# Reading a Nanobody Interface on Acylphosphatase, Edit by Edit

The target is an acylphosphatase from Chlamydiota; the binder is a nanobody, numbered sequentially along its chain.

Target sequence: MHDEATYFLFRGRVQGVFFRATAKEIADRAGIKGFVRNLPGGEVELLAQGTQAQRAKLEKELLSAFCCTLVKKESRPLERSFDGFKIEF

Starting nanobody sequence: QVQLVESGGGLVQAGGSLRLSCTASGRTFSSLNMAWFRQAPGKERDRVSAITGKDDFTWYHDSVKGRFTISRDNAKNTVYLQMNSLKPEDTAVYYCAASDGDDEERADLFVYWGQGTQVTVSS

Predicted complex (target, then binder):
């Protein structure tokens, strides 16, 4: 069991390009829990609960698949339980 | 409600080509984001390609990039998947899917699905 998660903030061409759908597909296959959400102003936030290896793989795949930069990456205490990985609004 | 009907599947030899079509009804087609998914026996369903309604932005899974082309014809309410250089690994049921592109919040959720069309690639 993990008592924390990693928060990611992505900037670049990340909205209107199927970024959230792709993030959910990767997370579902890896068993990562959490969410991905578009933010006002064009960024995308993502919270990933999983092993460090799982979270690192998600990060690497998204950075390689999209024209974007990772502008924030930080550990966070687990504030709520997640039932899988979801696109939130 | 949106109804989606796929056509164009069949049996083809490796190296060959097929063109899938998906015709939508029930809503303004130009507002829909469209995608093709595929599912081989015993495998999870994978998104193969997608195209936005707003600006025709296209996305391709790495396994098909350079071989498959998605396009849309808004006058015919139809999305196409041109599949070239087919491989036995492309054998699957192919499904057309749609999401509501007018709702930016839900644009990445594919909620309307067709019945699927079988594509079989023989070696």
């Amino acid at each position: 069991m993990h008592d924390e998660a990693t928060y990611f903030l992505f900037r670049g061409r990340v909205q209107g390009v199927f970024f959230r759908a792709t993030a959910k597909e990767i997370a579902d296959r890896a068993g990562i829990k959490g969410f991905v959400r578009n933010l006002p102003g064009g960024e995308v936030e993502l919270l990933a609960q999983g092993t460090q290896a799982q979270r690192a793989k998600l990060e690497k795949e998204l950075l390689s698949a999209f024209c974007c930069t990772l502008v924030k990456k930080e550990s966070r205490p687990l504030e709520r339980s997640f039932d899988g990985f979801k696109i939130e609004f | 409600q949106v109804q989606l009907v796929e056509s164009g599947g069949g049996l083809v030899q490796a190296g060959g080509s097929l063109r899938l079509s998906c015709t939508a009804s029930g809503r303004t087609f130009s507002s829909l984001n469209m995608a093709w998914f595929r599912q081989a026996p015993g495998k999870e369903r994978d998104r193969v390609s997608a195209i936005t309604g707003k600006d025709d932005f296209t996305w391709y899974h790495d396994s098909v990039k350079g071989r498959f082309t998605i396009s849309r014809d808004n006058a015919k309410n139809t999305v196409y998947l041109q599949m070239n250089s087919l491989k036995p690994e492309d054998t699957a049921v192919y499904y057309c899917a749609a999401s509501d592109g007018d709702d930016e919040e839900r644009a990445d959720l594919f909620v309307y699905w067709g019945q699927g069309t079988q594509v079989t690639v023989s070696s």

The structures here are computed models, and every statement about binding rests on scores taken from those models, not on laboratory measurement.

## L109Y

Leu109 sits in CDR3 of the nanobody. What happens if this greasy side chain becomes a larger aromatic one with a hydroxyl group? Compared with the template, meaning the best design so far, L109Y is predicted to diminish binding greatly. The template stays as it was.

Leu109 lies against the target's Phe89, and Tyr109 still does. The listed contact therefore doesn't explain the drop; the extra size and polarity of tyrosine may suit this spot poorly.

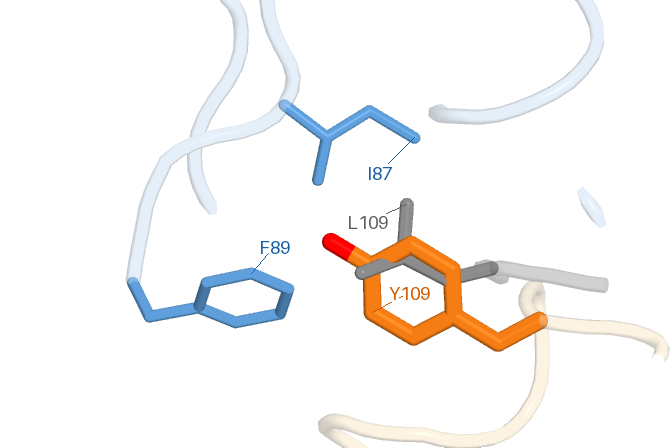
Close-up of L109Y, with the old side chain in gray, the new one in orange, and the target's Ile87 and Phe89 in blue. These views use one predicted model apiece and draw its polar contacts as dashes; the text follows the consensus of the predictions, so the two can differ.

## N33R

In CDR1, Asn33 is a mid-sized, polar, uncharged residue. Could a long, positively charged arginine take its place? Binding is predicted to be strongly diminished by N33R, so asparagine remains in the template.

Asn33 rests against the target's Phe18. The model cannot place Arg33 reliably enough to say what it touches. A likely reason for the loss is that a longer, charged side chain is harder to accommodate beside an aromatic ring.

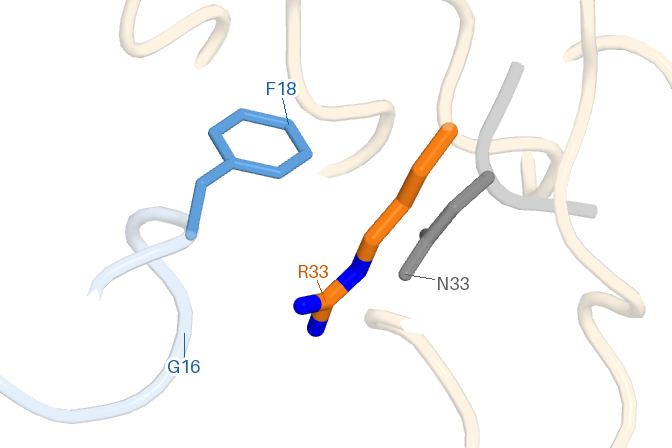
Close-up of N33R near the target's Gly16 and Phe18.

## F57E

Now consider Phe57 in CDR2. Would the interface accept a negative charge in place of this aromatic ring? The edit F57E is predicted to diminish binding by a large margin, and the template keeps its phenylalanine.

Phe57 packs against the target's Val17 and Phe18. Glu57 gives up both and forms a salt bridge with the target's Arg13 instead, while the binder's Glu105 gains one with Arg20. These new charge pairs apparently don't repay the lost nonpolar contact.

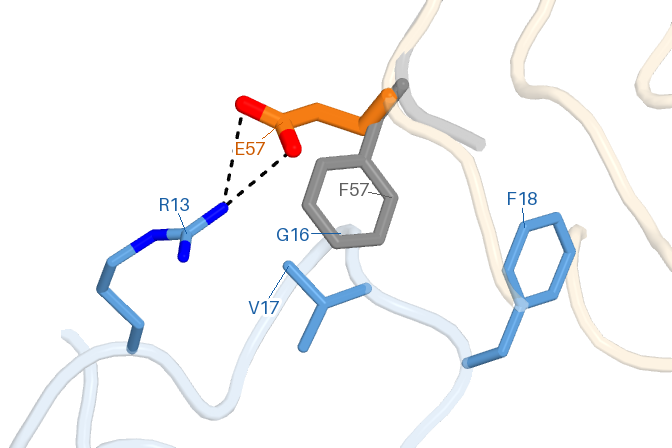
Close-up of F57E with the target's Arg13, Gly16, Val17 and Phe18.

## F57L

If charge is one way to change position 57, what about leucine, which stays nonpolar but has no ring? F57L, too, is predicted to diminish binding greatly, and is not carried forward.

The phenylalanine's contacts with Val17 and Phe18 have no dependable replacement, because the modelled position of Leu57 is uncertain. Being nonpolar does not seem to be enough here; the aromatic ring itself probably matters next to Phe18.

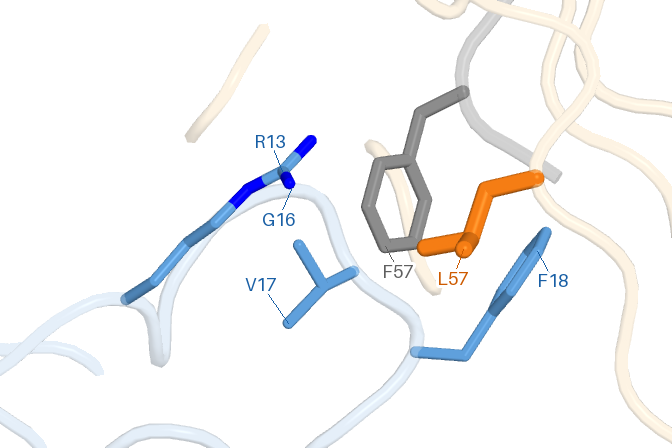
Close-up of F57L with the target's Arg13, Gly16, Val17 and Phe18.

## T52L

Thr52, also in CDR2, is small and carries a hydroxyl group. Does a bulkier, wholly nonpolar leucine do better? T52L is predicted to diminish binding, again by a large amount. The threonine stays.

In the template, Thr52 sits against the target's Phe18. With leucine, the model offers no trustworthy picture of the contacts. The added bulk may be difficult to fit into a region where several binder residues already meet Phe18.

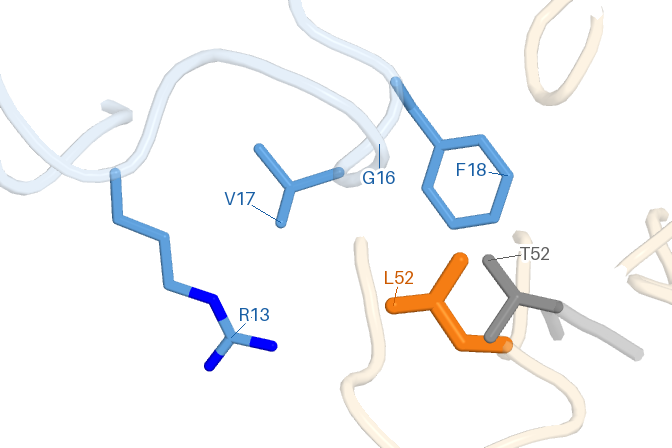
Close-up of T52L with the target's Arg13, Gly16, Val17 and Phe18.

## I51L

Isoleucine and leucine contain the same atoms in a different branching pattern. Can position 51 in CDR2 tell them apart? Apparently so: I51L is predicted to diminish binding plainly, though less severely than the edits above. Isoleucine is retained.

Ile51 only grazes the target's Phe18, and Leu51 does the same. Nearby, the binder's Asp55 even gains a salt bridge with the target's Arg13. The contacts don't account for the decline, although the altered side-chain shape could play a part.

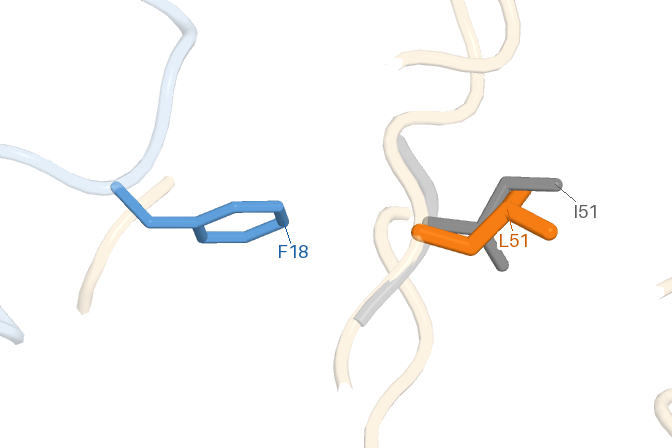
Close-up of I51L beside the target's Phe18.

## A107G

Ala107 lies in CDR3, with just a methyl group for a side chain. What if even that is removed? A107G is predicted to boost binding plainly, and Gly107 enters the template.

Both residues make only marginal contact with the target's Phe18 and Arg20, so no new interaction explains the gain. Glycine is smaller and more flexible than alanine, which may let the loop settle more comfortably.

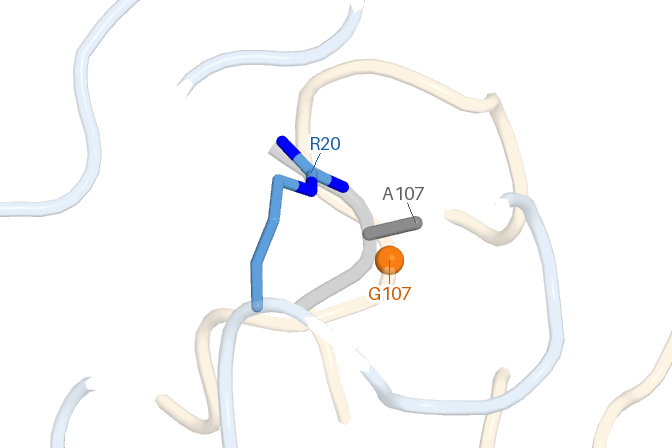
Close-up of A107G near the target's Arg20.

## I51L/F110L

With Gly107 in place, two edits arrive together: I51L in CDR2 and F110L in CDR3. Can the interface take leucine at both positions? The pair is predicted to diminish binding greatly, so neither edit is kept.

Ile51 has only a slight contact with the target's Phe18, whereas Phe110 packs against it. Neither leucine has a reliable modelled placement. Losing an aromatic ring at 110 may contribute, but this design cannot separate its effect from that of I51L.

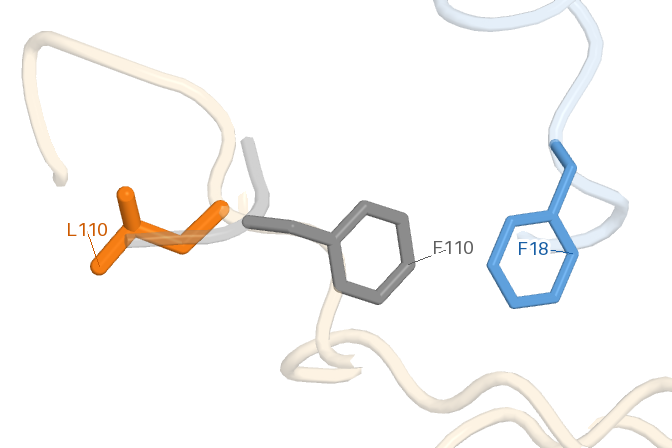
Close-up of F110L beside the target's Phe18.

## A50L/F110Y

Suppose Phe110 keeps its ring but gains a hydroxyl, as F110Y, while the small Ala50 in CDR2 grows into leucine, as A50L. Is that a better combination? Together they are predicted to diminish binding strongly, and the template is unchanged.

Leu50 and Tyr110 both still pack on the target's Phe18, and Tyr110 also reaches Ala21. Yet the whole binder shifts, and its Arg47 loses its packing and salt bridge with the target's Glu25. Added bulk may force that shift, but which edit is responsible remains unknown.

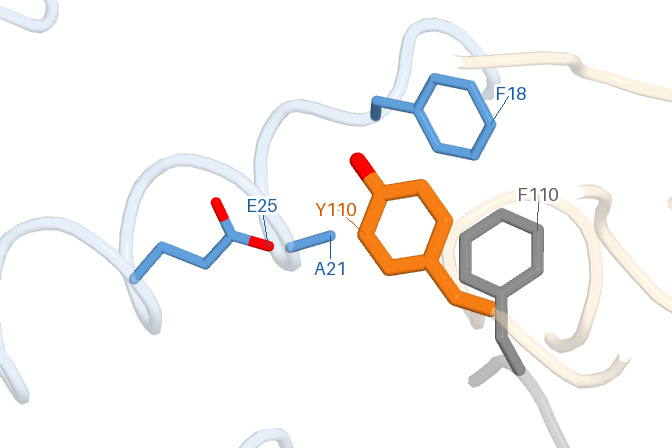
Close-up of F110Y with the target's Phe18, Ala21 and Glu25.

## N33W/E105V

Here CDR1 receives a large aromatic residue, N33W, while CDR3 exchanges a charged side chain for a nonpolar one, E105V. How does the pair fare? It is predicted to diminish binding by a wide margin; Asn33 and Glu105 stay.

Asn33 packs on the target's Phe18. Glu105 packs on Phe89, and its backbone hydrogen-bonds to Arg20. Neither replacement is placed with confidence. Tryptophan's size may be a problem at 33, though the two effects cannot be divided.

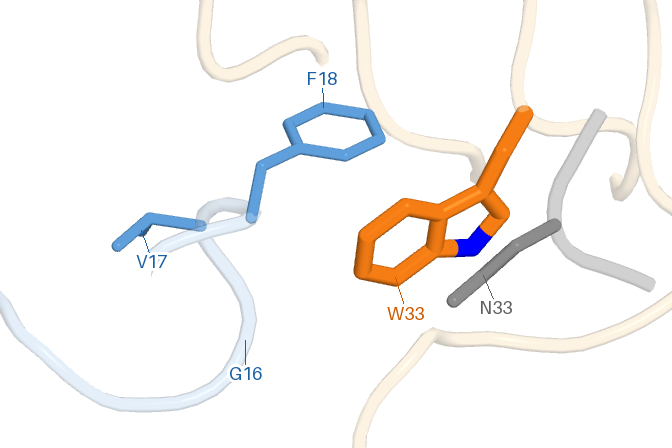
Close-up of N33W with the target's Gly16, Val17 and Phe18.

## D108E

Asp108 in CDR3 is negatively charged. Does glutamate, with the same charge on a longer side chain, serve equally well? D108E is predicted to diminish binding plainly, and aspartate is kept.

Asp108 packs on the target's Phe18, Arg20 and Ala21, forms a salt bridge with Arg20, and hydrogen-bonds through its side chain to the backbone of Arg20 and Ala21. Glu108 preserves all of this and adds a bond to the backbone of Phe18. The contact list therefore doesn't explain the loss; the extra length may fit less well.

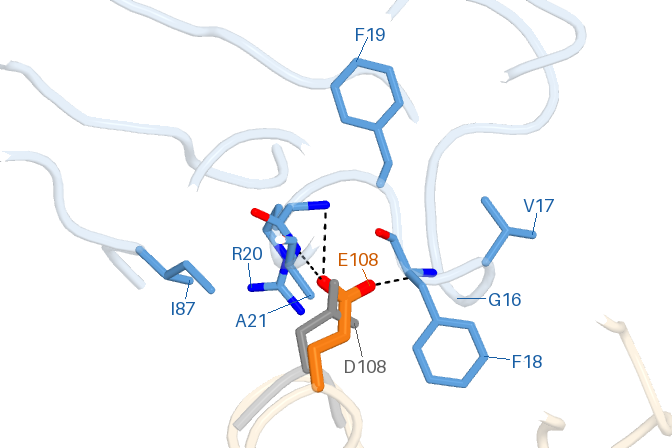
Close-up of D108E with the target's Gly16, Val17, Phe18, Phe19, Arg20, Ala21 and Ile87.

## F57Y/D108L

What if position 57 stays aromatic, through F57Y, while position 108 turns nonpolar, through D108L? Binding is predicted to be greatly diminished, and the template keeps both original residues.

Tyr57 still packs on the target's Arg13 and Val17 but loses Phe18. Leu108 turns to Ile87 and Phe89, giving up the salt bridge and hydrogen bonds of Asp108. The binder's Glu104 gains a salt bridge with Arg20, which evidently doesn't compensate. Loss of the charge at 108 is a plausible cause, but F57Y may share in it.

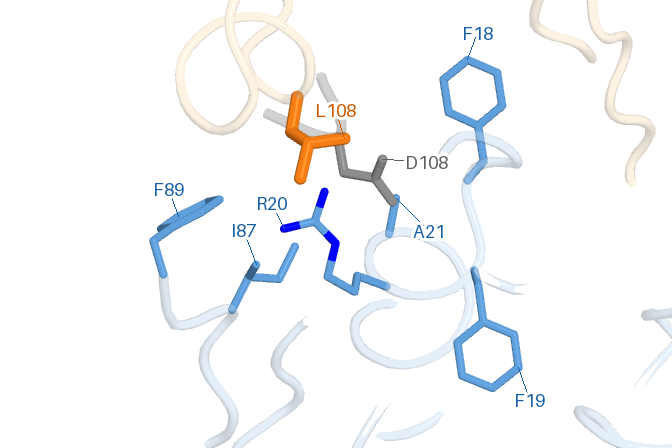
Close-up of D108L with the target's Phe18, Phe19, Arg20, Ala21, Ile87 and Phe89.

## I51T/D108P

Position 51 now becomes smaller and more polar through I51T, and position 108 receives a rigid, uncharged residue through D108P. Does the interface hold? The double edit is predicted to diminish binding greatly, so it goes no further.

Ile51 had little contact to lose, but Asp108 had its whole set with Phe18, Arg20 and Ala21. The model is unsure where either new residue goes. Proline cannot supply the negative charge that faces Arg20, a likely contributor that this pair does not isolate.

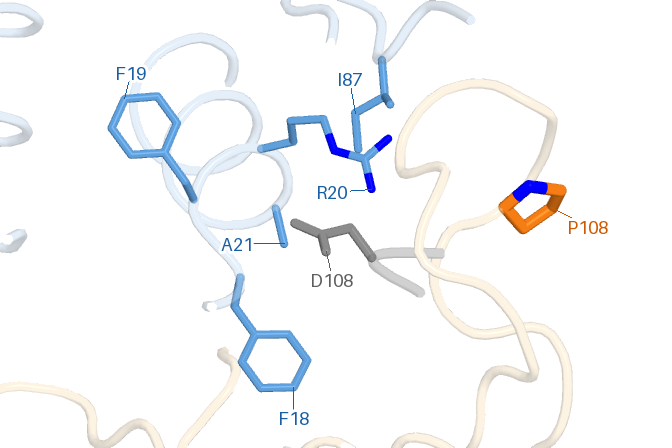
Close-up of D108P, with the variant laid onto the earlier design's pose, near the target's Phe18, Phe19, Arg20, Ala21 and Ile87.

## G107L

The template has glycine at 107. Could a sizeable nonpolar side chain find something to hold there? G107L is predicted to diminish binding plainly, and glycine remains.

Gly107 just brushes the target's Phe18 and Arg20; Leu107 makes no lasting contact with the target at all. Set beside the earlier gain from A107G, this suggests that position 107 favors minimal size.

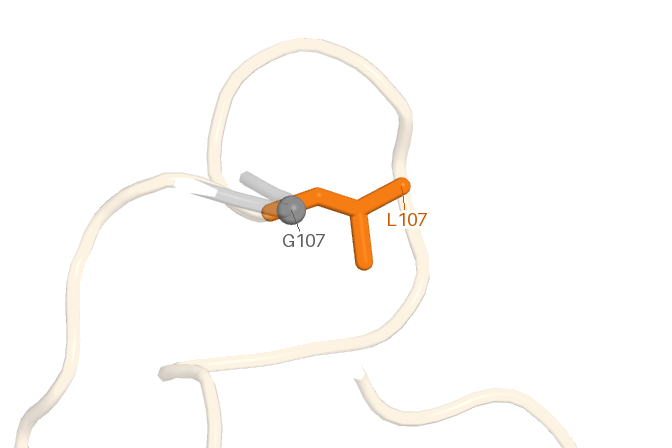
Close-up of G107L, where no target residue is close enough to be drawn.

## E104L/D108V

Two acidic CDR3 residues become nonpolar at once, through E104L and D108V. Is the trade worthwhile? The design is predicted to diminish binding strongly, and both acids stay in the template.

Leu104 packs on the target's Phe18, but the backbone hydrogen bonds from residue 104 to Arg20 and Asn38 disappear. Val108 keeps no stable contact, so the salt bridge with Arg20 goes as well. Valine's lack of charge probably hurts, though E104L could also contribute.

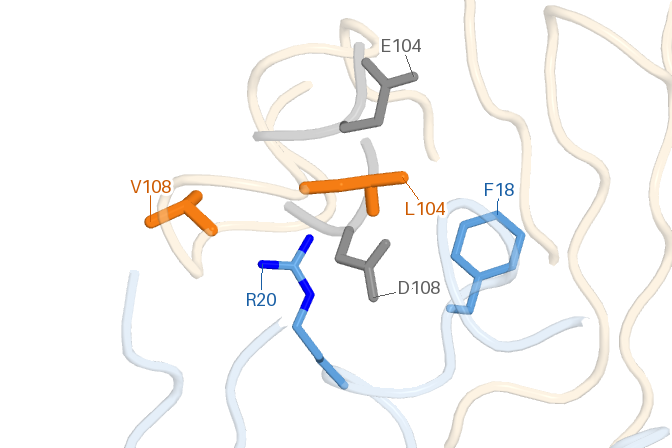
Close-up of D108V and E104L, with the old binder laid onto the new pose, near the target's Phe18 and Arg20.

## D108N

Asparagine is nearly the same size as aspartate but has no charge. Is shape alone enough at position 108? D108N is predicted to diminish binding greatly; aspartate stays.

Asn108 still packs on the target's Phe18 and Ala21 but loses the salt bridge with Arg20 and the side-chain hydrogen bonds to the target's backbone. Nearby, Glu105 loses its backbone bond to Arg20, and Leu109 its packing on Phe89. As a single edit of similar size, this points to the negative charge as important.

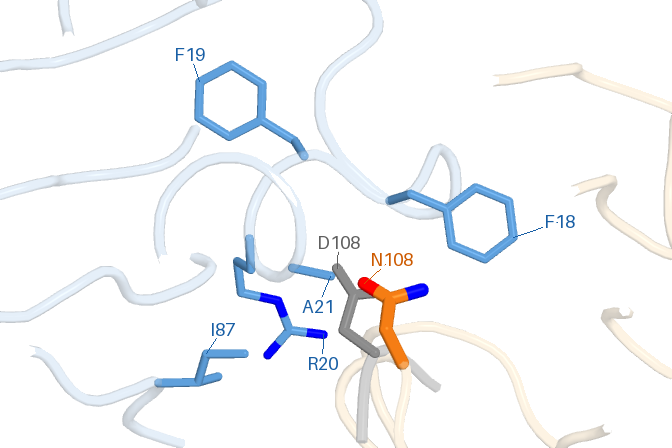
Close-up of D108N with the target's Phe18, Phe19, Arg20, Ala21 and Ile87.

## D56G/E104L

E104L returns, this time with Asp108 intact and alongside D56G in CDR2. What does this pairing do? It is predicted to boost binding plainly, and both edits join the template.

Neither Asp56 nor Gly56 has a stable contact with the target. Leu104 keeps the backbone hydrogen bonds to Arg20 and Asn38 and adds packing on Gln15. That extra contact may help, but the gain belongs to the pair, since neither edit is tested alone.

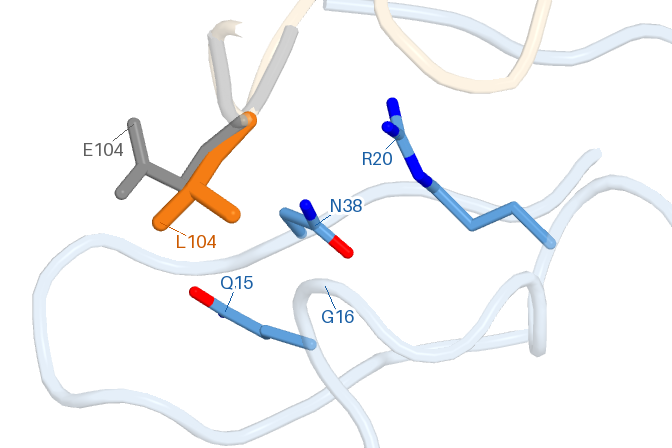
Close-up of E104L with the target's Gln15, Gly16, Arg20 and Asn38.

## E105D/G107E

Finally, E105D shortens one acidic side chain in CDR3 while G107E introduces another. Does the updated template benefit? The pair is predicted to diminish binding greatly, and neither edit is adopted.

Asp105 gains a salt bridge with the target's Arg20, but Glu107 finds no stable partner. The binder shifts, and Asn33 loses Phe18, Asp46 its salt bridge with Arg29, and Arg47 its hydrogen bond to Thr22. Bulk at 107 may again be unwelcome, though E105D could also drive the change.

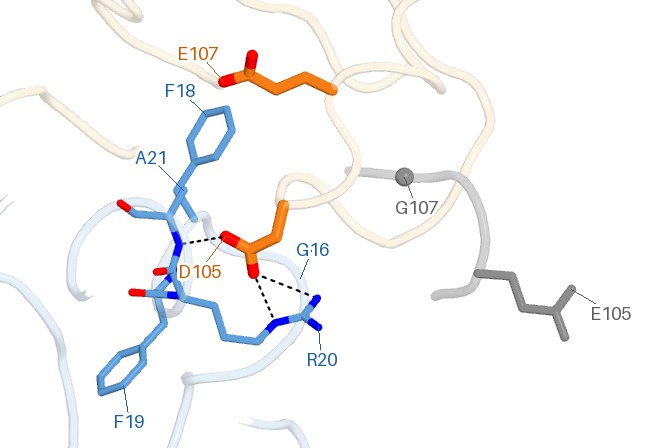
Close-up of E105D and G107E, with the old binder laid onto the new pose, near the target's Gly16, Phe18, Phe19, Arg20 and Ala21.

## The best design and what the target wants

The overall best design carries A107G, D56G and E104L. It is predicted to bind far better than the starting nanobody, with moderate confidence in the modelled interface.

Final nanobody sequence: QVQLVESGGGLVQAGGSLRLSCTASGRTFSSLNMAWFRQAPGKERDRVSAITGKDGFTWYHDSVKGRFTISRDNAKNTVYLQMNSLKPEDTAVYYCAASDGDDLERGDLFVYWGQGTQVTVSS

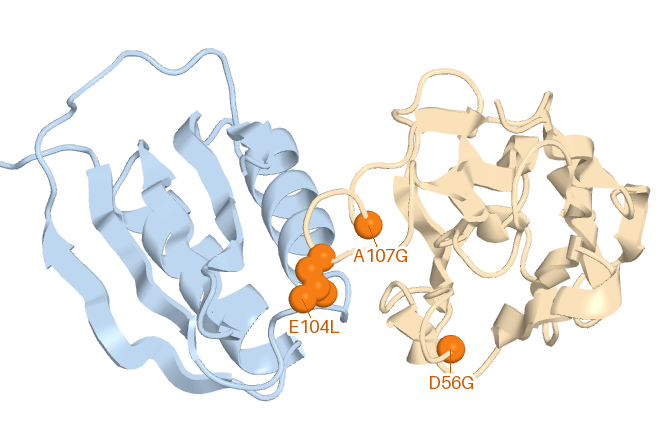
The whole final complex, with the target pale blue, the binder pale orange, and the side chains that differ from the start shown as orange spheres.

The predictions favor a binder that surrounds the target's Phe18 with well-fitted side chains and meets Arg20 with a negative charge. Position 108 wants aspartate: neutral asparagine loses heavily, and even glutamate falls short. The leucine, proline and valine designs agree, though each carried a second edit.

Around Phe18, keep phenylalanine at 57, since leucine and glutamate both fail there alone. Asparagine at 33 and threonine at 52 are also favored over the larger replacements tried. Phenylalanine at 110 and alanine at 50 look worth keeping, but the evidence comes from paired edits.

Toward Phe89, leucine at 109 is favored over tyrosine. Glutamate at 105 is best left alone, with the doubt that both of its replacements came with another edit. Position 107 wants glycine, and larger side chains there are best avoided. Leucine at 104 looks useful when Asp108 is present, though its gain is shared with D56G.

Asp46 and Arg47 pair with the target's Arg29 and Glu25, and Trp59 packs on Phe18. None of these was varied, so keeping them is a cautious choice, not a tested rule. Above all, a new contact is not automatically a gain: several edits add salt bridges and are still predicted to weaken binding.